# Nanobody mutations at a helical face of a bacterial transcriptional regulator

The target, a transcriptional regulator from Gammaproteobacteria, presents a largely helical surface where arginines and glutamates lie among small nonpolar residues. A binder covering such a site displaces water from charges of both signs, and must compensate for that while fitting the uncharged patches between them. All structures and outcomes described here come from computation, and none has been measured.

Target sequence: MSLPPLYALRAFEVAARVNSFSKAAEVLNITPGAVSRHVRTLEMWFDCELFKRQGPRVEISEAGRVLAGQLHEGFRSIEWACRAFRSEKPPVAAEGTQYAHHEMVA

Starting nanobody (VHH): EVQLVESGGGLVEAGGSLRLSCVASGLTFDRYGMAWFRQVPGQEREFVSHILASGYYTYYADSVKGRFTISRDNAKNAMYLQMNELKPDDTAVYYCAALRPPVLGFRRPDKYAFWGQGTQVTVSS

A model of the two together, with the target as the first chain:
């Protein structure tokens, strides 16, 4: 199952939350131009406008708000999983420490 | 058992305000997206508003944008709809509903697993 680039999804979700490419760039430690390119990559992948560009201002579109909401919930789940794993990670044993055997069989 | 109980409906003059409440029990409330739908007899249920499980994003039907505000208080297992500048066209039975994300079609009634019994809102002209 293919996804658009994860960096682009993350950049878009941040830009939607803070409603600003320059503020999102600060959060992500990249340039506003890079944020804009990530958003454009997603717009091409989805073949729809996610932000409306009206002169010097950008405004999220309705499609963008729907996607941002779903991504926000998705990244919440990812964050929860990572934090839960970090909190429950077993102590390092002398040998046989095996978190690297995290190969998943569903 | 999951129960959703609406309250706060009533009769109000055009231009007035009402605040609807929905109290949930029997579910992990902060895991569910919540919505308000409304229905006029003989018509299909119409989407009014949705709020994410986290509360971070809210969505509105065009007919109510700027007049209605959805909110939730996860500590009280409650969702609210503040309805301002009410119009006769807002007259309907209002239902709260819950869905488990992720769901892209949250404007569609068939995506919602749990429903309340409804509360009547009547706006006189």
């Amino acid at each position: 199952m293919s996804l658009p680039p994860l960096y682009a999804l993350r950049a878009f979700e941040v830009a939607a939350r803070v409603n600003s490419f320059s503020k999102a760039a600060e959060v992500l430690n990249i340039t506003p131009g890079a944020v804009s390119r990530h958003v454009r990559t997603l717009e091409m992948w989805f073949d729809c406008e996610l932000f409306k560009r009206q002169g010097p201002r950008v405004e999220i579109s309705e499609a963008g708000r729907v996607l941002a909401g779903q991504l926000h919930e998705g990244f919440r789940s990812i964050e929860w999983a990572c934090r839960a794993f970090r909190s429950e990670k077993p102590p390092v044993a002398a040998e046989g420490t095996q978190y690297a055997h995290h190969e998943m069989v569903a | 058992e999951v129960q959703l109980v609406e309250s706060g409906g009533g009769l109000v003059e055009a231009g007035g305000s009402l605040r609807l409440s929905c109290v949930a029990s029997g579910l992990t409330f902060d895991r569910y997206g919540m919505a308000w739908f409304r229905q006029v007899p003989g018509q299909e249920r119409e989407f009014v508003s949705h709020i994410l499980a986290s509360g971070y994003y809210t969505y509105y039907a065009d007919s109510v944008k700027g007049r209605f505000t959805i909110s939730r208080d996860n500590a009280k297992n409650a969702m609210y709809l503040q309805m301002n500048e009410l119009k006769p066209d807002d007259t309907a039975v209002y239902y709260c509903a819950a869905l488990r994300p992720p769901v892209l079609g949250f404007r569609r009634p068939d995506k919602y697993a749990f429903w309340g019994q409804g509360t009547q809102v009547t706006v006189s002209s």

Numbering is sequential along each chain rather than by an antibody convention. Mutations always refer to the nanobody, and each variant is made from and compared with the parent, the best design so far.

Initially, CDR2 supplies most contacts. Its Ser54 hydrogen-bonds to target Glu73, Tyr56 and Tyr57 flank target His72, and Thr58 and Tyr59 engage target Arg65. CDR3 reaches target Glu62, Val66 and Gln70.

## S54E + Y57M + T58I

This variant is expected to be a weaker binder, and the parent stays. It has no reliable modelled placement, so its contacts are unknown. Losing the Tyr57 ring over target Ala68, Gly69 and His72 could matter, as could putting a long acid near target Glu73.

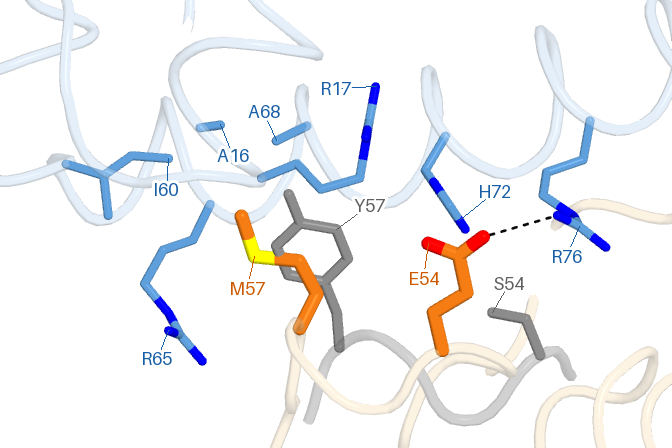
Y57M and S54E near target Arg65, Ala68, His72 and Arg76, with old side chains in gray, new ones in orange and target residues in blue. Dashes in these pictures mark polar contacts in a single prediction; the text counts only contacts that most of the models share.

## S54D + Y56Q + T58D

A predicted gain makes this variant the parent. Asp54 gives up the serine's hydrogen bond to target Glu73, now a like-charged neighbour, for one to target His72 and a salt bridge with target Arg76. Asp58 keeps the backbone hydrogen bond to target Arg65 and adds a salt bridge to it. Gln56, like the tyrosine, rests against target Arg17 and His72. Pairing acids with the arginines is a plausible explanation, although no mutation is isolated.

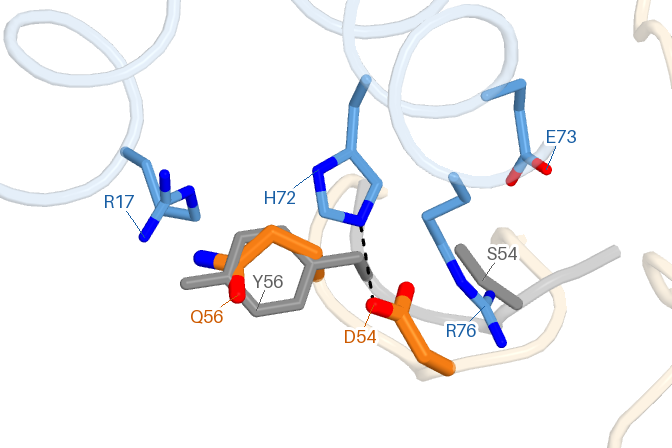
S54D and Y56Q with target Arg17, His72, Glu73 and Arg76.

## G33S + A53S + Y57W

Predicted binding is essentially unchanged, and the parent is kept. Ser33 in CDR1 only grazes target Glu73, while Ser53 hydrogen-bonds to target Glu73 and Arg76, which the alanine merely brushed. Trp57 reaches target Ala16, Ile60 and Arg65, but loses the tyrosine's hydrogen bond to target Glu13 and its contact with target His72. Gains and losses may cancel.

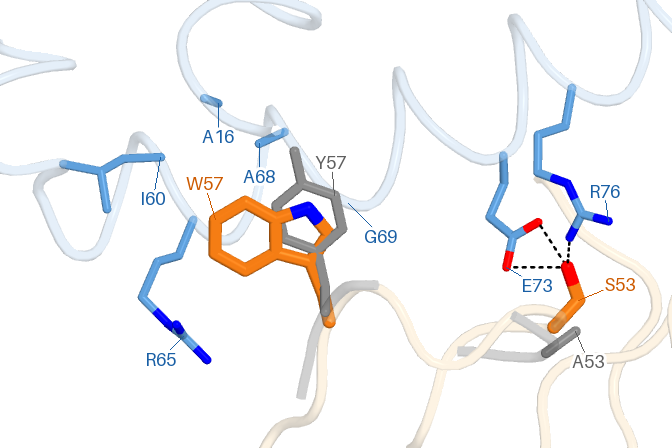
Y57W and A53S with target Ala16, Ile60, Arg65, Glu73 and Arg76.

## Y59R + P102T + F106Y

The result is a large predicted loss, with no dependable model of the complex. In the parent, Tyr59 lies against target Arg65 and hydrogen-bonds to its backbone, whereas Pro102 and Phe106 make little contact. An arginine beside target Arg65 could be repelled, though the CDR3 mutations cannot be excluded.

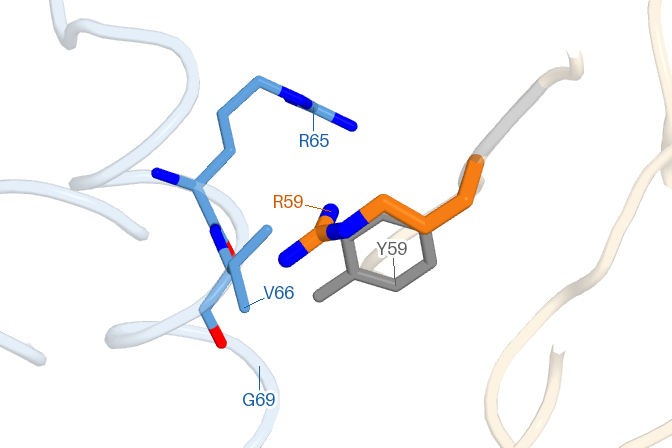
Y59R laid onto the parent's pose, near target Arg65, Val66 and Gly69.

## D30R + R100Y + P101I

This combination is expected to be a much weaker binder, and its position on the target is uncertain. Parent Asp30 lightly touches target Arg76, so reversing its charge may be unfavorable. Arg100 has no persistent target contact, but Pro101 sits against target Glu73, and replacing either could reshape CDR3.

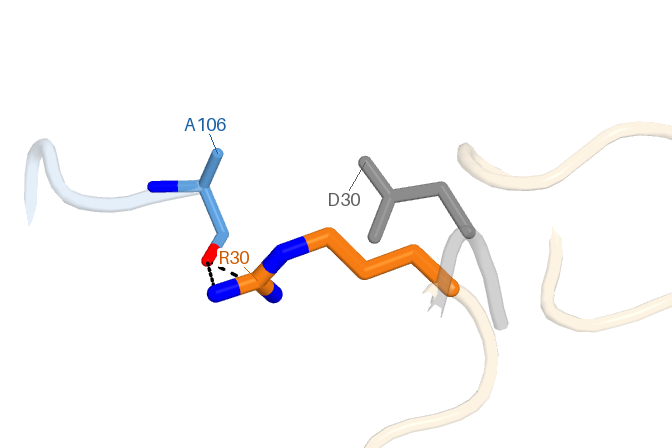
D30R shown with target Ala106.

## Y57G + L104V

Shrinking these side chains brings a large predicted loss and leaves the binding geometry unresolved. Glycine removes the ring that covers target Ala68, Gly69 and His72, along with its hydrogen bond to target Glu13. Valine shortens the side chain meeting target Gln70. Lost surface coverage is a likely cause.

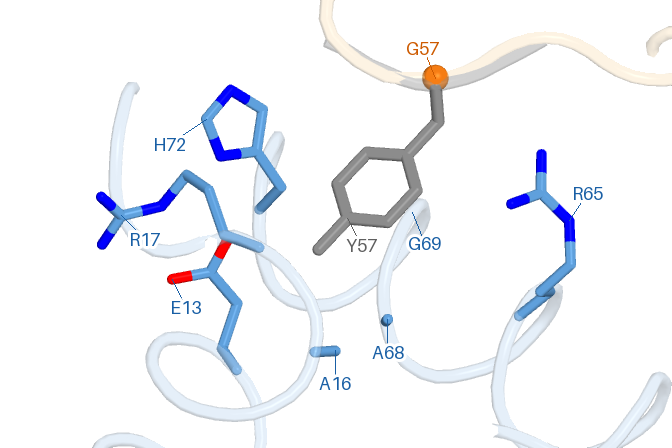
Y57G laid onto the parent's pose, near target Glu13, Ala68, Gly69 and His72.

## A53E + P102W + L104F

Again the variant is expected to bind much more weakly, and is set aside. No trustworthy complex emerges. Glu53 would put an acid close to target Glu73, and Trp102 adds bulk where proline had no steady contact. The role of Phe104, replacing the leucine at target Gln70, cannot be separated from these.

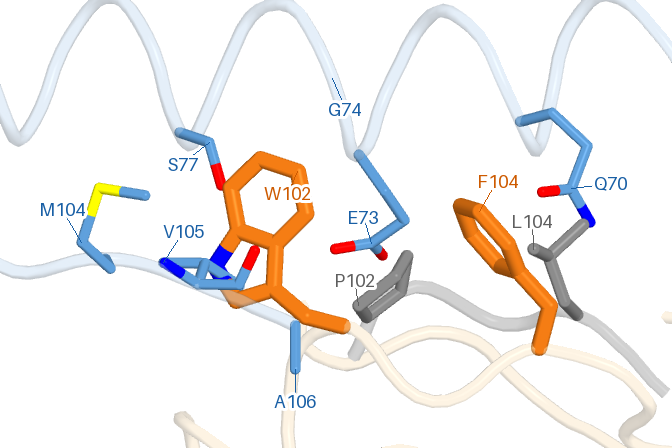
P102W and L104F laid onto the parent's pose, near target Gln70, Glu73, Gly74 and Ser77.

## G33S + Y57W

This pair leaves predicted binding about level, so the parent remains. Ser33 again skims target Glu73, and Trp57 trades target Glu13 and His72 for Ala16, Ile60 and Arg65. The same outcome arose with A53S included, suggesting that its hydrogen bonds add little in this background.

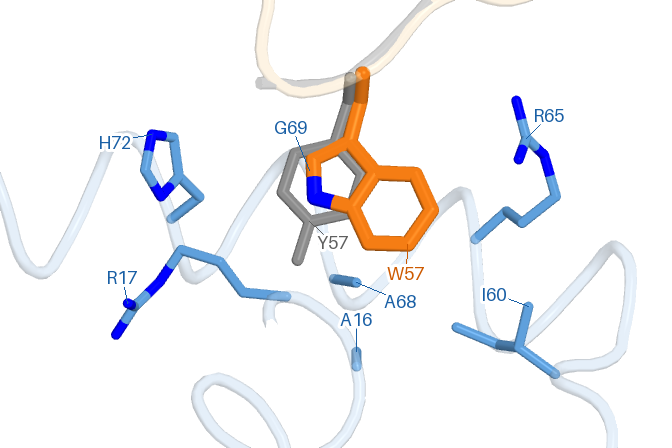
Y57W with target Ala16, Ile60, Arg65, Ala68, Gly69 and His72.

## L52G + Y57W

The variant is expected to be a stronger binder and becomes the parent. Leu52 lay against target Gly69 and Glu73, whereas glycine makes only a glancing contact with Glu73. Trp57 now covers target Ala16, Arg65, Ala68 and Gly69 while retaining His72. Since Y57W brought no gain alongside G33S, removing the leucine may let CDR2 and its larger ring settle better, but L52G is not tested alone.

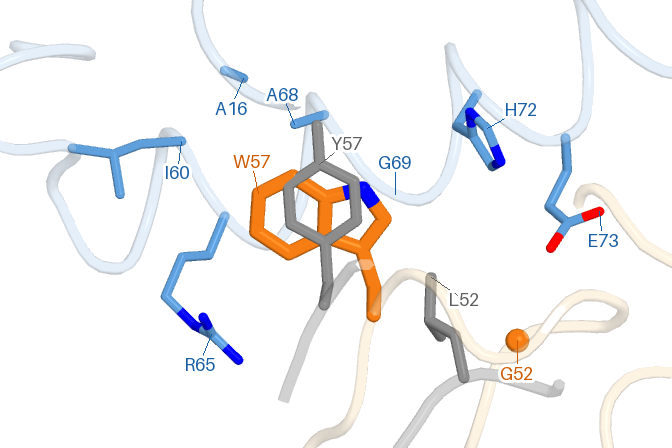
Y57W and L52G with target Ala16, Arg65, Gly69, His72 and Glu73.

## A53S + L104F + F106Y

These mutations give a predicted gain and are all carried forward. Ser53 keeps the alanine's backbone hydrogen bond to target Glu73 and adds side-chain bonds to target Glu73 and Arg76, while the close approach of Asp54 to that glutamate disappears. Phe104 extends the leucine's contact from target Gln70 to Val66, and Tyr106 stays peripheral. A hydroxyl can both donate and accept hydrogen bonds, which suits oppositely charged neighbours, but the benefit cannot be assigned to one mutation.

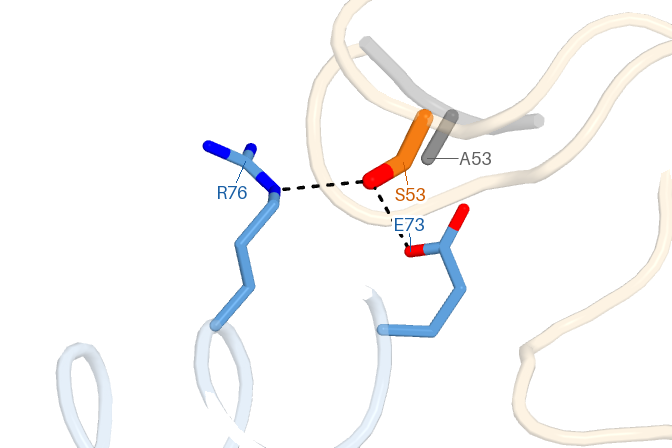
A53S with target Glu73 and Arg76.

## D54Y + W57Y + D58Y

A large predicted loss follows, with no credible bound arrangement. The tyrosines remove the charges that pair Asp54 with target Arg76 and Asp58 with target Arg65, and replace the broad Trp57 ring. Tyr57 was compatible with earlier parents, so the lost acids or the bulk replacing them are likelier causes.

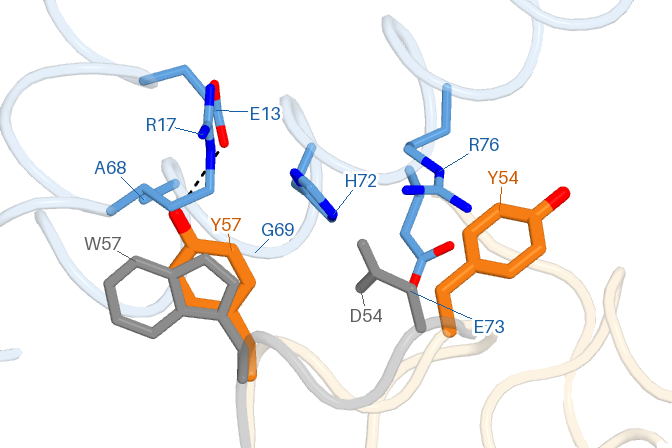
W57Y and D54Y near target Arg17, His72, Glu73 and Arg76.

## S53T + V103I + F104L

No clear change in binding is predicted, and the parent stands. Thr53 preserves the serine's hydrogen bonds and presses against target Glu73. Ile103 keeps its backbone hydrogen bond to target Gln70 and adds packing against target Gln70 and Glu73. These additions may be offset as Leu104 withdraws from target Val66 and Gln70, and Asp30 loses a backbone hydrogen bond to target Arg76.

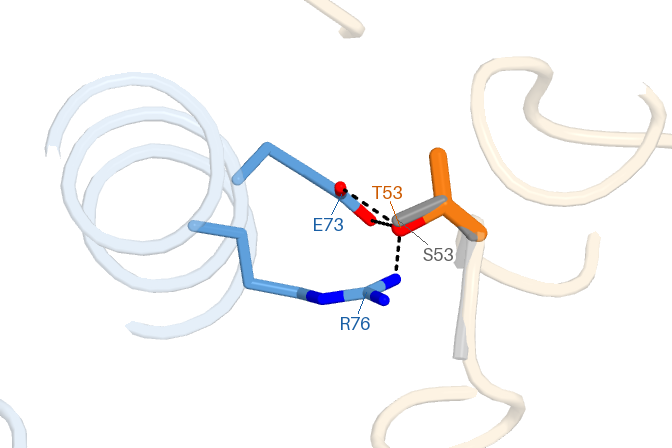
S53T with target Glu73 and Arg76.

## P102G

This single mutation yields a predicted gain and is adopted. In the current parent, Pro102 rests on target Gln70, while glycine makes no lasting contact. Pro101, Val103 and Phe104 also lose contacts with target Glu73, Gln70 and Val66, respectively, and Asp54 nears target Glu73 again, although Trp57 gains target Ile60. The contacts do not readily explain the outcome, but a more flexible CDR3 may let CDR2 seat better.

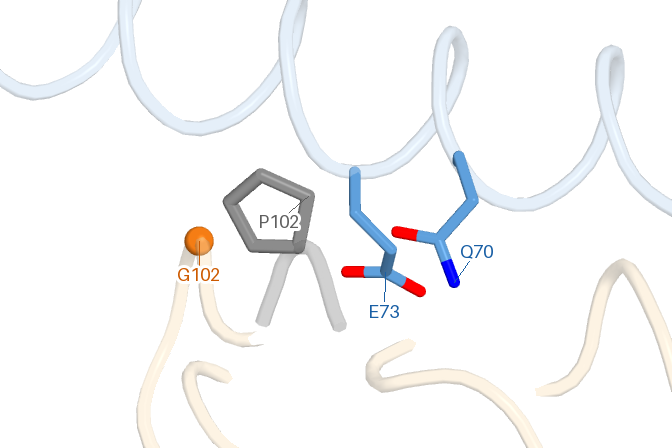
P102G with target Gln70 and Glu73.

## R31D

The mutant is expected to be a weaker binder and is not retained. Arg31 in CDR1 lies against target Trp80, a contact the short aspartate does not keep, and neighbouring Asp30 loses its backbone hydrogen bond to target Arg76. A long cationic side chain suits an indole ring, so arginine probably helps secure this edge of the interface.

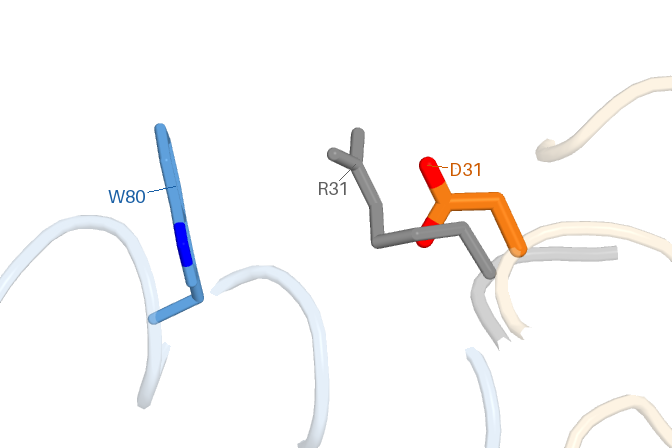
R31D with target Trp80.

## D58M + F104Y + Y106N

Here there is a predicted loss, leaving the parent in place. Met58 keeps the backbone hydrogen bond to target Arg65 but cannot form the salt bridge. Tyr104 meets target Gln70 as phenylalanine did, and Asn106 gives up only a faint contact with target Val66. The missing charge pair is the most evident explanation, though it is not isolated.

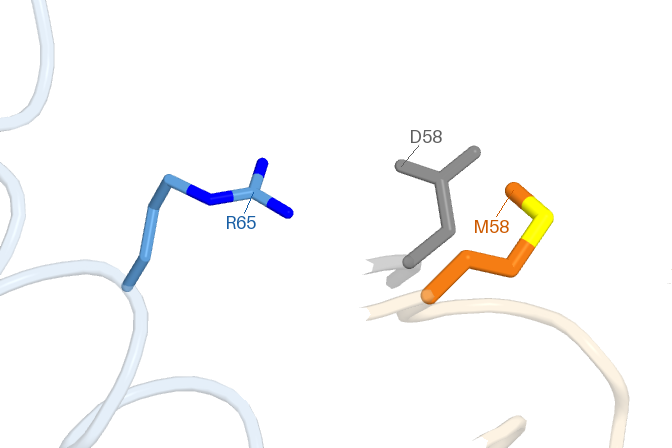
D58M with target Arg65.

## D54G + F104L + Y106F

This variant is expected to be a far weaker binder than the parent. Gly54 loses the hydrogen bond to target His72 and the salt bridge with target Arg76, and Gln56 also leaves His72. Leu104 and Phe106 have no stable target contact. Both featured in earlier parents, which points toward D54G without establishing it.

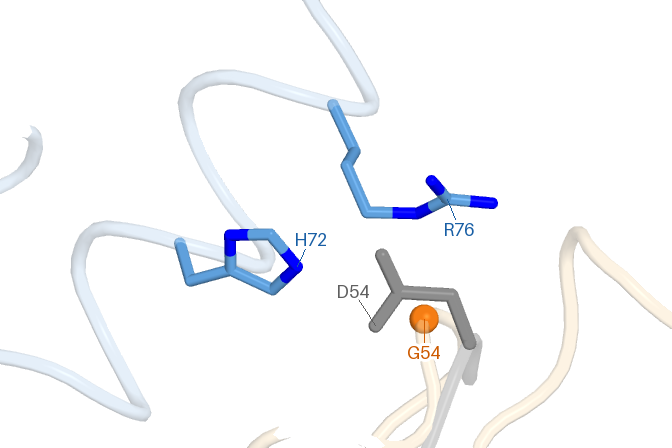
D54G with target His72 and Arg76.

## The resulting design

The best design overall is the P102G variant, carrying L52G + A53S + S54D + Y56Q + Y57W + T58D + P102G + L104F + F106Y. It has a confidently modelled interface and is expected to be a much stronger binder than the starting nanobody.

Final sequence: EVQLVESGGGLVEAGGSLRLSCVASGLTFDRYGMAWFRQVPGQEREFVSHIGSDGQWDYYADSVKGRFTISRDNAKNAMYLQMNELKPDDTAVYYCAALRPGVFGYRRPDKYAFWGQGTQVTVSS

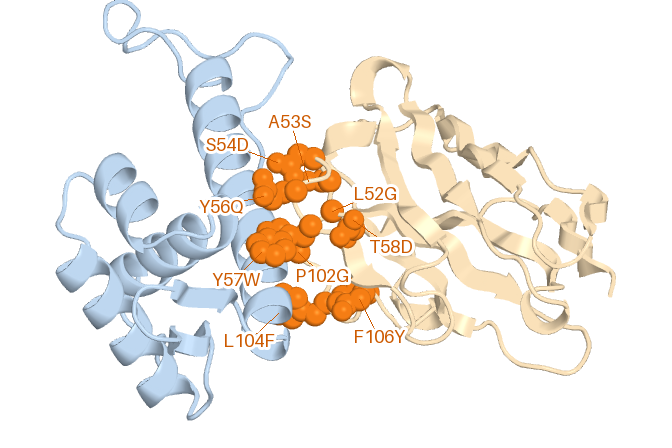
The final complex, with the target in pale blue, the nanobody in pale orange and side chains that differ from the start as orange spheres.

## What the predictions favor at this site

CDR2 carries the modelled interface. The predictions favor aspartate at nanobody position 54, facing target His72 and Arg76, and at 58, facing target Arg65. A small hydroxyl side chain at 53 can link target Glu73 and Arg76, and glutamine at 56 suffices against target Arg17 and His72. Position 57 suits a large aromatic over target Ala68 and Gly69, with tryptophan preferred when accompanied by glycine at 52. Tyr59 adds contact with target Arg65.

Outside CDR2, the predictions favor Arg31 against target Trp80 and glycine at 102, and the best design places Phe104 against target Gln70.

They disfavor aspartate at 31. With less certainty, because these mutations come in groups, they also argue against losing either CDR2 aspartate, removing the ring at 57, glutamate at 53 or 54, and arginine at 30 or 59, near the target's own arginines. Additional contacts do not by themselves ensure stronger predicted binding.